Biochemist: The target is an ArsR-family DNA-binding transcriptional regulator from Actinomycetes: MADLQEVLRAVADPARRRVLELLRSGGASAGELSRATGLSPSALSYHLVKLKEAGLVREDKQGRFVFYHLNLTVLEDAAVWFAGFAGRGGDGHE

The starting antibody Fv, numbered sequentially along each chain: VH: QVQLKESGPGLVAPSQSLSITCTVSGLSLTKYEVNWVRQPPGKGLEWLGMILYDGSTSYNSTLKSRLSISKDNSKSQIFLKMNSLQTIDDARYYCVRNSLGLPGFEYWGQGTLVTVSA VL: QAVVTQESALTTSPGETVTLTCRSSTGAVADGYGVNWVQEKPDHLFTGLIGATDNRFPGVPARFSGSLIGDKAALTITGAQTEDEAIYFCALWYGNYDVFGGGTKLTVL

A model of the two together, with the target as the first chain:
Amino acid sequence: MADLQEVLRAVADPARRRVLELLRSGGASAGELSRATGLSPSALSYHLVKLKEAGLVREDKQGRFVFYHLNLTVLEDAAVWFAGFAGRGGDGHE
Amino acid sequence: QVQLKESGPGLVAPSQSLSITCTVSGLSLTKYEVNWVRQPPGKGLEWLGMILYDGSTSYNSTLKSRLSISKDNSKSQIFLKMNSLQTIDDARYYCVRNSLGLPGFEYWGQGTLVTVSA
Amino acid sequence: QAVVTQESALTTSPGETVTLTCRSSTGAVADGYGVNWVQEKPDHLFTGLIGATDNRFPGVPARFSGSLIGDKAALTITGAQTEDEAIYFCALWYGNYDVFGGGTKLTVL
Repeated sequence: MADLQEVLRAVADPARRRVLELLRSGGASAGELSRATGLSPSALSYHLVKLKEAGLVREDKQGRFVFYHLNLTVLEDAAVWFAGFAGRGGDGHE
Repeated sequence: QVQLKESGPGLVAPSQSLSITCTVSGLSLTKYEVNWVRQPPGKGLEWLGMILYDGSTSYNSTLKSRLSISKDNSKSQIFLKMNSLQTIDDARYYCVRNSLGLPGFEYWGQGTLVTVSA
Repeated sequence: QAVVTQESALTTSPGETVTLTCRSSTGAVADGYGVNWVQEKPDHLFTGLIGATDNRFPGVPARFSGSLIGDKAALTITGAQTEDEAIYFCALWYGNYDVFGGGTKLTVL
């Protein structure tokens, strides 16, 4: 399981949340993410490093391009933790 | 082989709406962006807007209130709608796709001529 | 909205190296994914050459290269050929919109 603290830090940033939203449709290259977010290459690279360190994205190298994909397992684990506060879901208390 | 083909009305009355369909063959619209560009007679190019692989859109700020871009991935079609046409909107209209992983204007349709007649 | 400026016309000869430039009204052209070069030949034949400043699209001849030179984007044709006679447009991405330059008519004599 990814470190919940690192996941929560990663998703606190609005730019990183926008990147994750863009990746719901499937993988995208850094160039495609830069165009969609308006972030400079260096700013986007910084955010992709933070998402990767939190385990929220994975890289898929295709020739000269790197495509980024969501790691749904990490996102689902965090969602279970949040659901525990609503008294629902599969976190196992009760 | 990949092709893009624009289909539009040709002639439009002033103040009416324009609808152009870009039909794409040989690729999946879930992986590509499509841009719309126009060229008025004897003039340069003007970017109108785009639709990304995920369906999100962006528009030329001076035209945004009159433009709508959408797509149907299952039919491999992209749609341009522009309202309130005037003679300044006379142009050849193009749909343009990117190269996978690389934003921009790699492959152009042949364009469709639109004339706004008084 | 930003204005993108190109030379209106340039003349070169076969075998020569020629450089076309693309200037932004907002200042230096930023590095990144935002510079495209497009070729127009007669009867409205448009072909993409370069994206993201220096990436040739598939099938584009190696004599075409993109770069940043000083404050401008540049398209260099190394060893121009007669079929390179065309109009060349740059496009600059400003974060949420593109602007095309006015185009450079290249004559190859």

Structural biologist: Every structure and outcome here is computed, with no binding measured.

Biochemist: VH Pro103 rests against target Gly31, Glu32 and Arg35, while VL Asn55 grazes target Arg64. Would I regret ordering VH Pro103Gln with VL Asn55Gln?

Structural biologist: Probably; predicted binding is far worse than for the start, our reference. No reliable pose emerges. Proline may hold CDR-H3 in a shape that flexible glutamine cannot maintain.

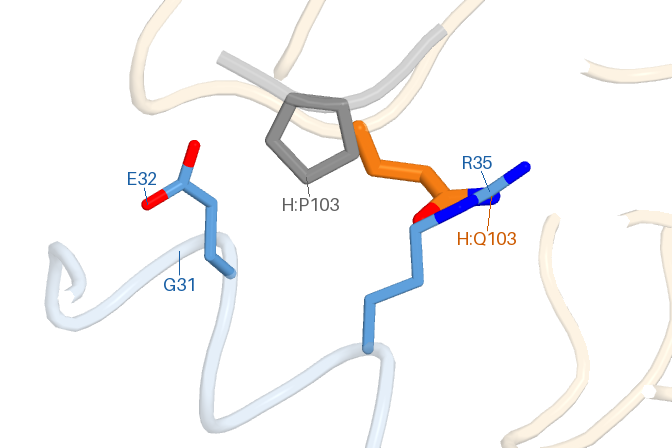
VH Pro103Gln overlaid on the reference pose near target Gly31, Glu32 and Arg35, with old side chain gray, new orange and target blue. Each close-up shows one of several predicted models, with close polar atoms joined by dashes; the text goes by what most predictions agree on, which may be fewer bonds.

Biochemist: VH Glu33 forms a salt bridge with target Arg35, beside VH Pro103. With VH Glu33Phe/Pro103Arg, would binding suffer?

Structural biologist: Yes, severely, in the prediction, and the complex is uncertain. Putting a positive charge beside target Arg35 could be the trouble, though neither edit is tested alone.

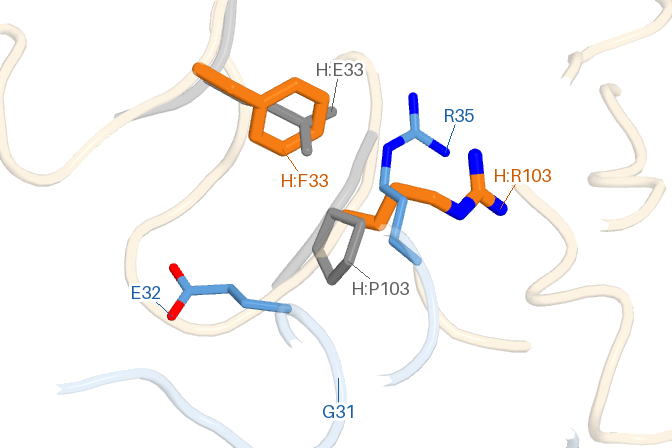
VH Glu33Phe/Pro103Arg overlaid near target Gly31, Glu32 and Arg35.

Biochemist: VH Asn35 hydrogen-bonds to target Arg35, and VH Leu100 brushes target Glu32, Phe65 and Phe67. Does VH Asn35Glu/Leu100Met outperform the reference?

Structural biologist: No, its computed binding falls far short, without a convincing pose. Glutamate complements arginine's charge, but may be too long for asparagine's place.

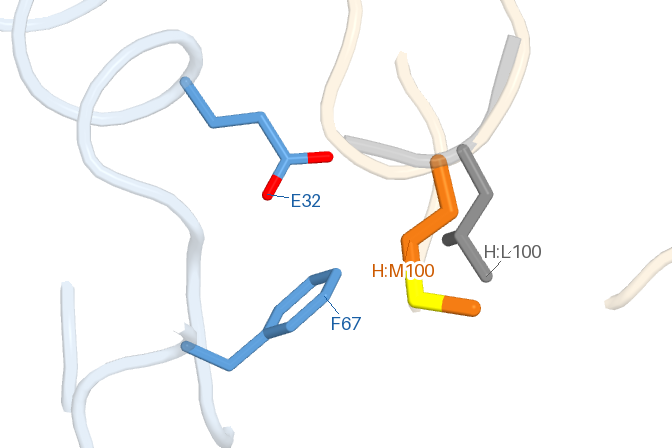
VH Leu100Met overlaid near target Glu32 and Phe67.

Biochemist: VH Tyr53 lies against target Ser25; VH Lys31 and Asn98 skim target Glu32. Would I regret VH Lys31Arg/Tyr53Phe/Asn98Tyr?

Structural biologist: Likely so; expected binding drops sharply, and the docking is unreliable. The first two edits are conservative, so I suspect the bulky ring at VH 98.

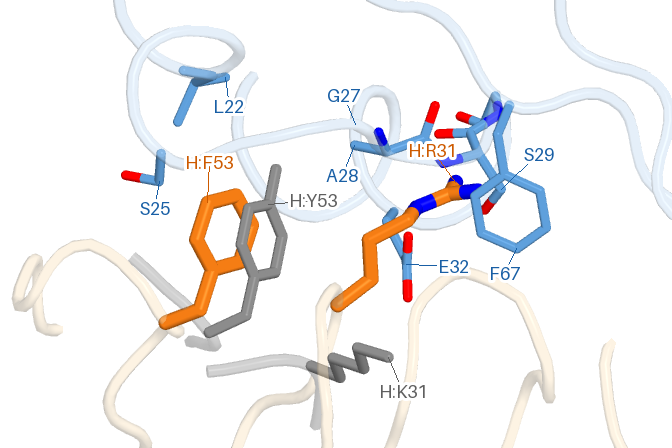
VH Lys31Arg/Tyr53Phe overlaid near target Leu22, Ser25 and Glu32.

Biochemist: The VH Gly101 backbone hydrogen-bonds to target Ser29 and Glu32. Would changing it and the nearby proline, as VH Gly101Ser/Pro103Asn, hurt binding?

Structural biologist: Yes, badly, according to the model, which finds no clear pose. Glycine permits unusual backbone angles and proline restricts them, so replacing both may reshape the loop.

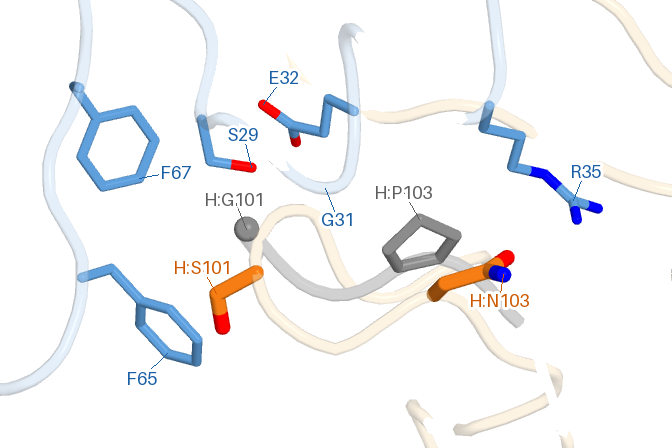
VH Gly101Ser/Pro103Asn overlaid near target Ser29, Glu32 and Arg35.

Biochemist: VL Gly95 lightly touches target Arg35 and Gly38. Does VL Gly95Asn, with VH Asn35Ile/Gly101Ala at those two hydrogen-bonding positions, beat the reference?

Structural biologist: No, it is predicted to trail badly, with no trustworthy placement. Isoleucine's side chain cannot hydrogen-bond, and even alanine's methyl might crowd the loop.

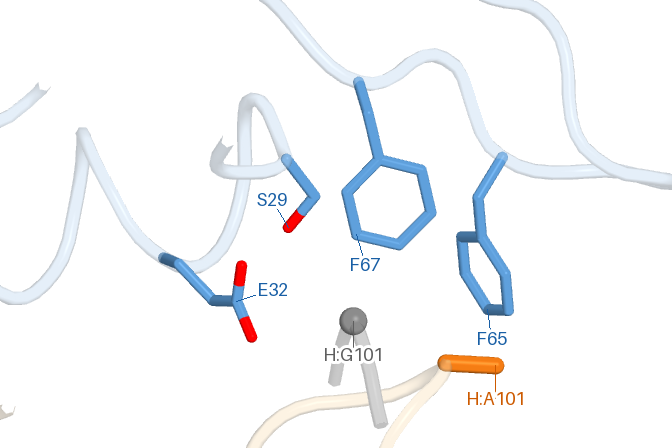
VH Gly101Ala overlaid near target Ser29, Glu32, Phe65 and Phe67.

Biochemist: VH Glu33 and VL Asp98 both pair with target Arg35, and VL Trp93 leans on it. Is VH Glu33Ile with VL Trp93Thr/Asp98Ser an order I'd regret?

Structural biologist: Probably; modelled binding is much weaker and the pose unresolved. Losing both acids and the aromatic ring together likely leaves that arginine poorly accommodated.

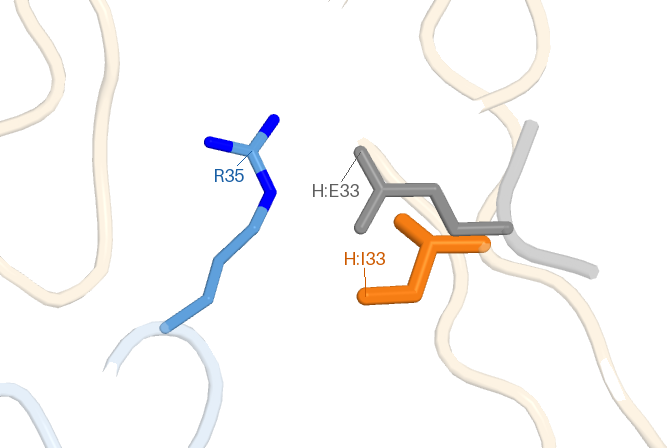
VH Glu33Ile overlaid near target Arg35.

Biochemist: VL Tyr33 covers target Ala30, Gly31 and Pro41. Would binding suffer with VL Tyr33Phe plus VH Asn98Lys, at the edge of target Glu32?

Structural biologist: Yes, a large loss is predicted, with no dependable complex. The tyrosine loses only a hydroxyl, so the long, charged lysine seems the likelier cause.

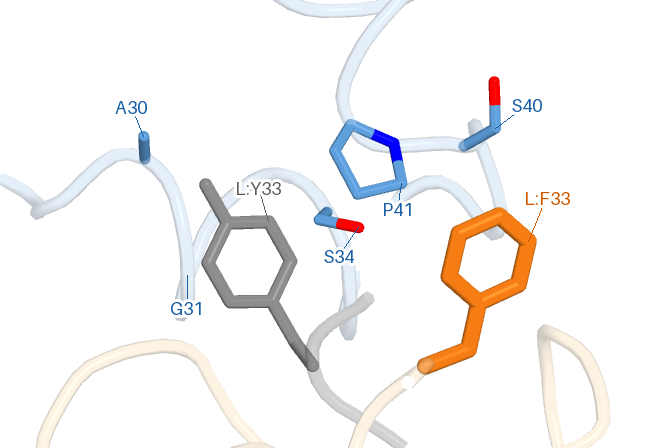
VL Tyr33Phe overlaid near target Ala30, Gly31 and Pro41.

Biochemist: VH Leu52 contacts target Ala36, while VH Phe105 grazes target Arg35 near the proline. Does VH Leu52Ile/Pro103Tyr/Phe105Asn outperform the reference?

Structural biologist: No, it computes as far weaker, and its placement is doubtful. Tyrosine may overfill proline's space, and losing phenylalanine could loosen the loop's base.

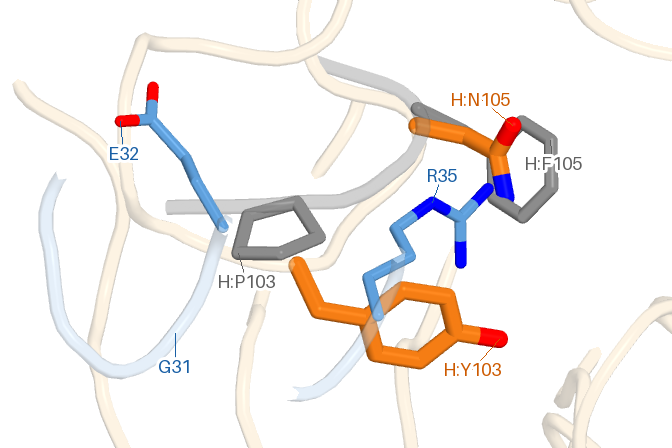
VH Pro103Tyr/Phe105Asn overlaid near target Gly31, Glu32 and Arg35.

Biochemist: VH Ser56 just reaches target Arg18. Would I regret VH Ser56Leu with VL Asp98Asn, at the salt bridge to target Arg35?

Structural biologist: I expect so; predicted binding plunges, with no credible pose. Asparagine keeps aspartate's shape without its charge, and leucine offers arginine no hydrogen bond. Either could matter.

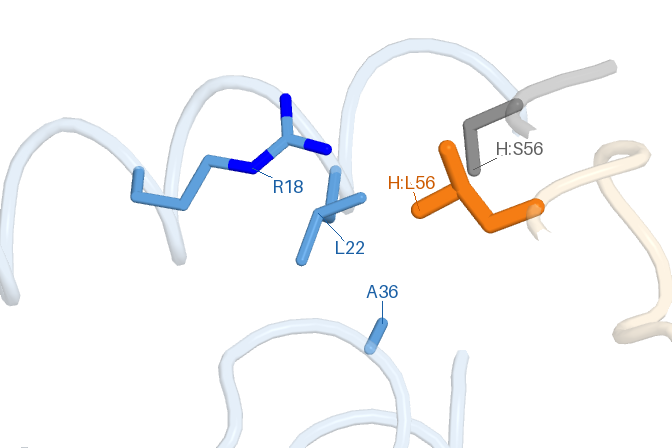
VH Ser56Leu near target Arg18, Leu22 and Ala36.

Biochemist: Returning to residues facing target Ser29, Arg35 and Pro41, respectively, would VH Gly101Ala/Phe105Ser with VL Tyr33Ile harm binding?

Structural biologist: Yes, greatly, in the model, and the arrangement is unclear. Both VH edits could distort CDR-H3, so this says little about the VL edit.

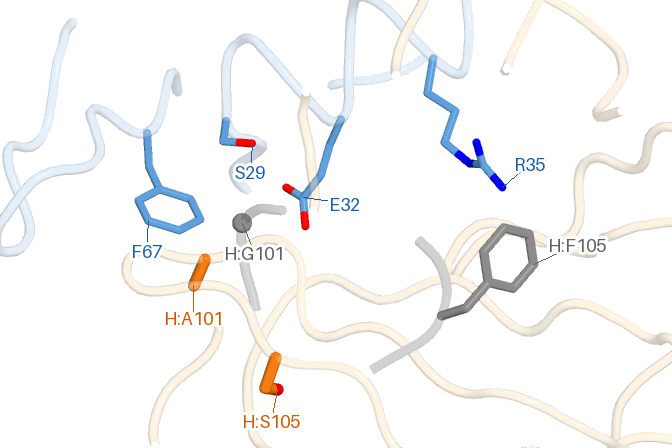
VH Gly101Ala/Phe105Ser overlaid near target Ser29, Glu32 and Arg35.

Biochemist: VL Gly32 brushes target Pro41. Does VL Gly32Ala with VH Gly101Tyr, where the backbone meets target Ser29 and Glu32, surpass the reference?

Structural biologist: No, expected binding is far lower, without a settled pose. A side chain at VH 101 may block the backbone's close approach.

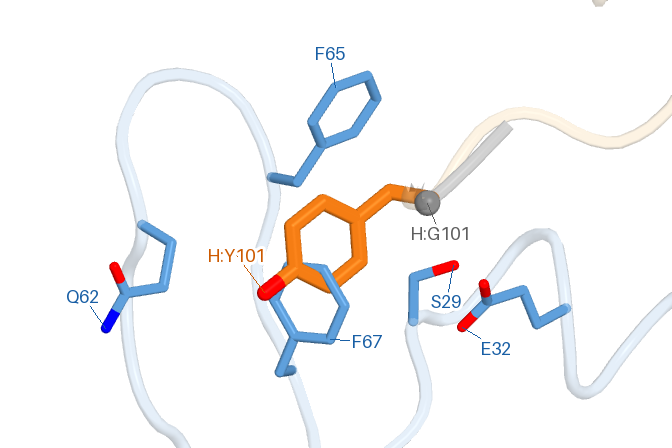
VH Gly101Tyr overlaid near target Ser29, Glu32 and Phe65.

Biochemist: What about the rings against target Ser25 and Arg35? Would I regret VH Tyr53His with VL Trp93Lys?

Structural biologist: Probably; binding is predicted to fall steeply, and no firm pose appears. Tryptophan offers arginine a broad aromatic face, whereas lysine might repel it.

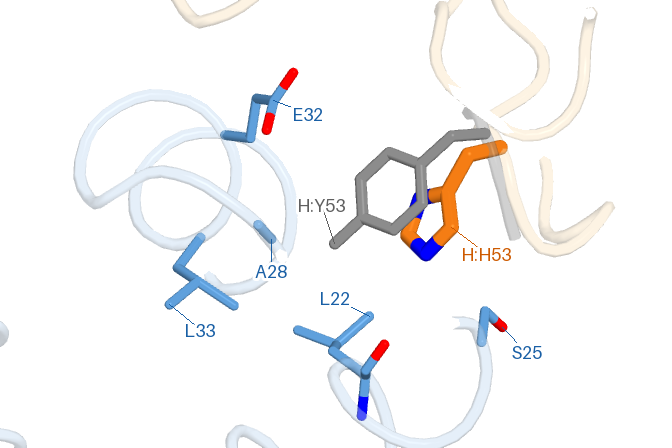
VH Tyr53His overlaid near target Leu22, Ser25 and Glu32.

Biochemist: VH Gly104 skims target Arg35, near the VH Glu33 salt bridge, and VL Asp31 skims target Pro41. Would VH Glu33Gln/Gly104Asp with VL Asp31Tyr weaken binding?

Structural biologist: Yes, computed binding suffers heavily, and the complex is ill-defined. Aspartate may not fit where CDR-H3 has glycine, but the edits can't be separated.

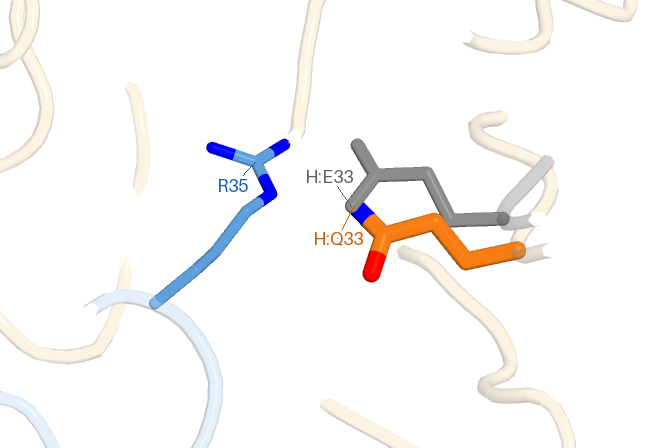
VH Glu33Gln overlaid near target Arg35.

Biochemist: Take the residues by target Glu32, Ser25 and Pro41 again. Does VH Lys31Arg/Tyr53Phe with VL Tyr33Ile outperform the reference?

Structural biologist: It does, by a wide predicted margin, and becomes the reference. VH Arg31 still only grazes target Glu32, VH Phe53 now rests on target Leu22, and VL Ile33 has no stable target contact. A hydrophobic ring plausibly suits that leucine, though the contacts don't fully explain the gain. All three edits appeared in losing variants, which points suspicion at their earlier companions, such as VH Asn98Tyr.

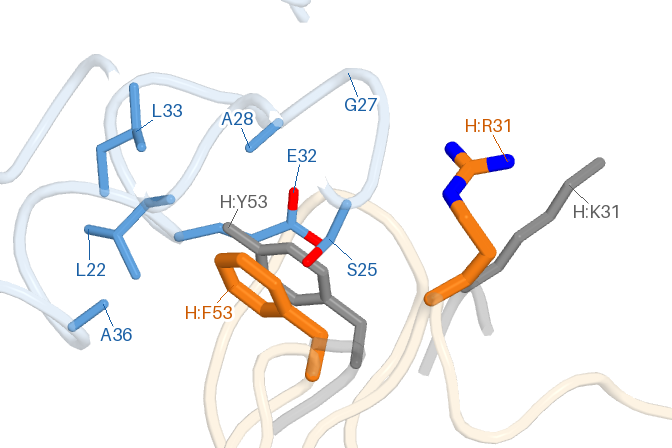
VH Lys31Arg/Tyr53Phe near target Leu22, Ser25 and Glu32.

Biochemist: In this reference, VH Phe53 contacts target Leu22, VH Leu102 target Phe65, and VL Asn55 target Arg64. Would I regret adding VH Phe53Asn/Leu102Pro and VL Asn55Gly?

Structural biologist: Probably; modelled binding is far poorer, with no reliable docking. The edits strip away packing surface at three sites, and another proline could bend CDR-H3.

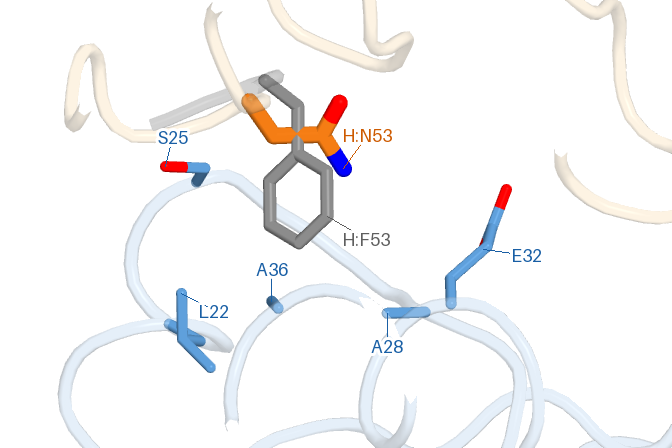
VH Phe53Asn overlaid near target Leu22, Ser25 and Ala28.

Biochemist: VH Glu33 still packs and pairs with target Arg35, and VL Asp31 now rests on target Pro41. Would binding suffer with VH Glu33Ile and VL Asp31Glu?

Structural biologist: No, predicted binding actually improves, making this the reference. VH Ile33 keeps the packing on target Arg35 without the salt bridge, and VL Glu31 makes no lasting target contact. VH Phe53 gains contact with target Glu32, while it and VH Asp54 leave target Leu22. Isoleucine may suit arginine's aliphatic stem while VL Asp98 balances the charge, a partner missing from the earlier Glu33Ile variant. Neither edit can take sole credit.

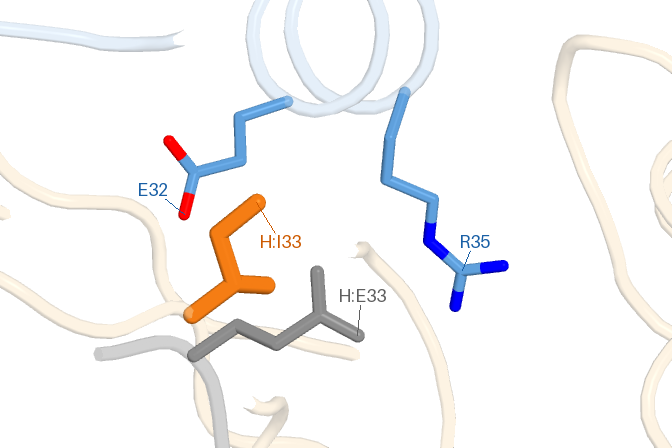
VH Glu33Ile near target Glu32 and Arg35.

Biochemist: Which design is best overall?

Structural biologist: That one, carrying VH Lys31Arg/Glu33Ile/Tyr53Phe and VL Asp31Glu/Tyr33Ile. It is predicted to bind far better than the start, with a confidently modelled interface.

Its sequence is: VH: QVQLKESGPGLVAPSQSLSITCTVSGLSLTRYIVNWVRQPPGKGLEWLGMILFDGSTSYNSTLKSRLSISKDNSKSQIFLKMNSLQTIDDARYYCVRNSLGLPGFEYWGQGTLVTVSA VL: QAVVTQESALTTSPGETVTLTCRSSTGAVAEGIGVNWVQEKPDHLFTGLIGATDNRFPGVPARFSGSLIGDKAALTITGAQTEDEAIYFCALWYGNYDVFGGGTKLTVL

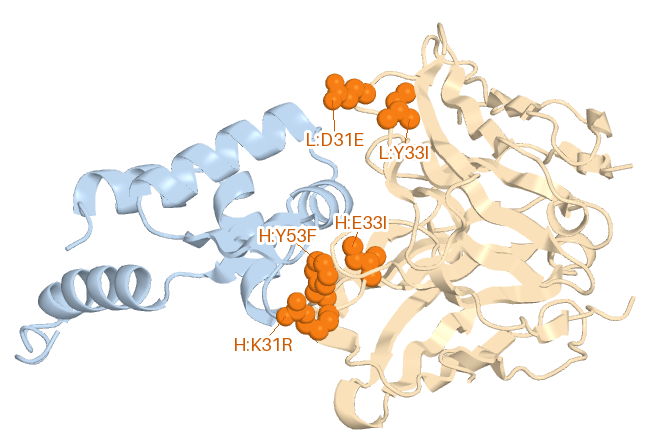
The final complex, target pale blue and binder pale orange, with side chains differing from the start as orange spheres.

Biochemist: What does this target want from a binder?

Structural biologist: The predictions favor enclosing target Arg35 with an acid at VL Asp98, a hydrogen bond from VH Asn35, and packing from VL Trp93 and VH Ile33, Met50 and Pro103. A second acid appears dispensable.

They also favor preserving CDR-H3: VH Gly101 for backbone bonds to target Ser29 and Glu32, small polar VH Asn98 bonding to that glutamate, hydrophobic VH Leu102 on target Phe65, and compact VH Pro103 against the helix.

Around these, VH Leu52 packs on target Ala36, and VH Phe53 on target Ala28 and Glu32. Target Arg18 takes a salt bridge from VH Asp54 and a hydrogen bond from VH Ser56, while VL Arg56 makes a backbone hydrogen bond with target Arg64.

Avoid replacing the CDR-H3 glycines or proline, enlarging VH Asn98, or removing VL Trp93 or Asp98. Every such variant is predicted to bind far worse, although each carries other edits too.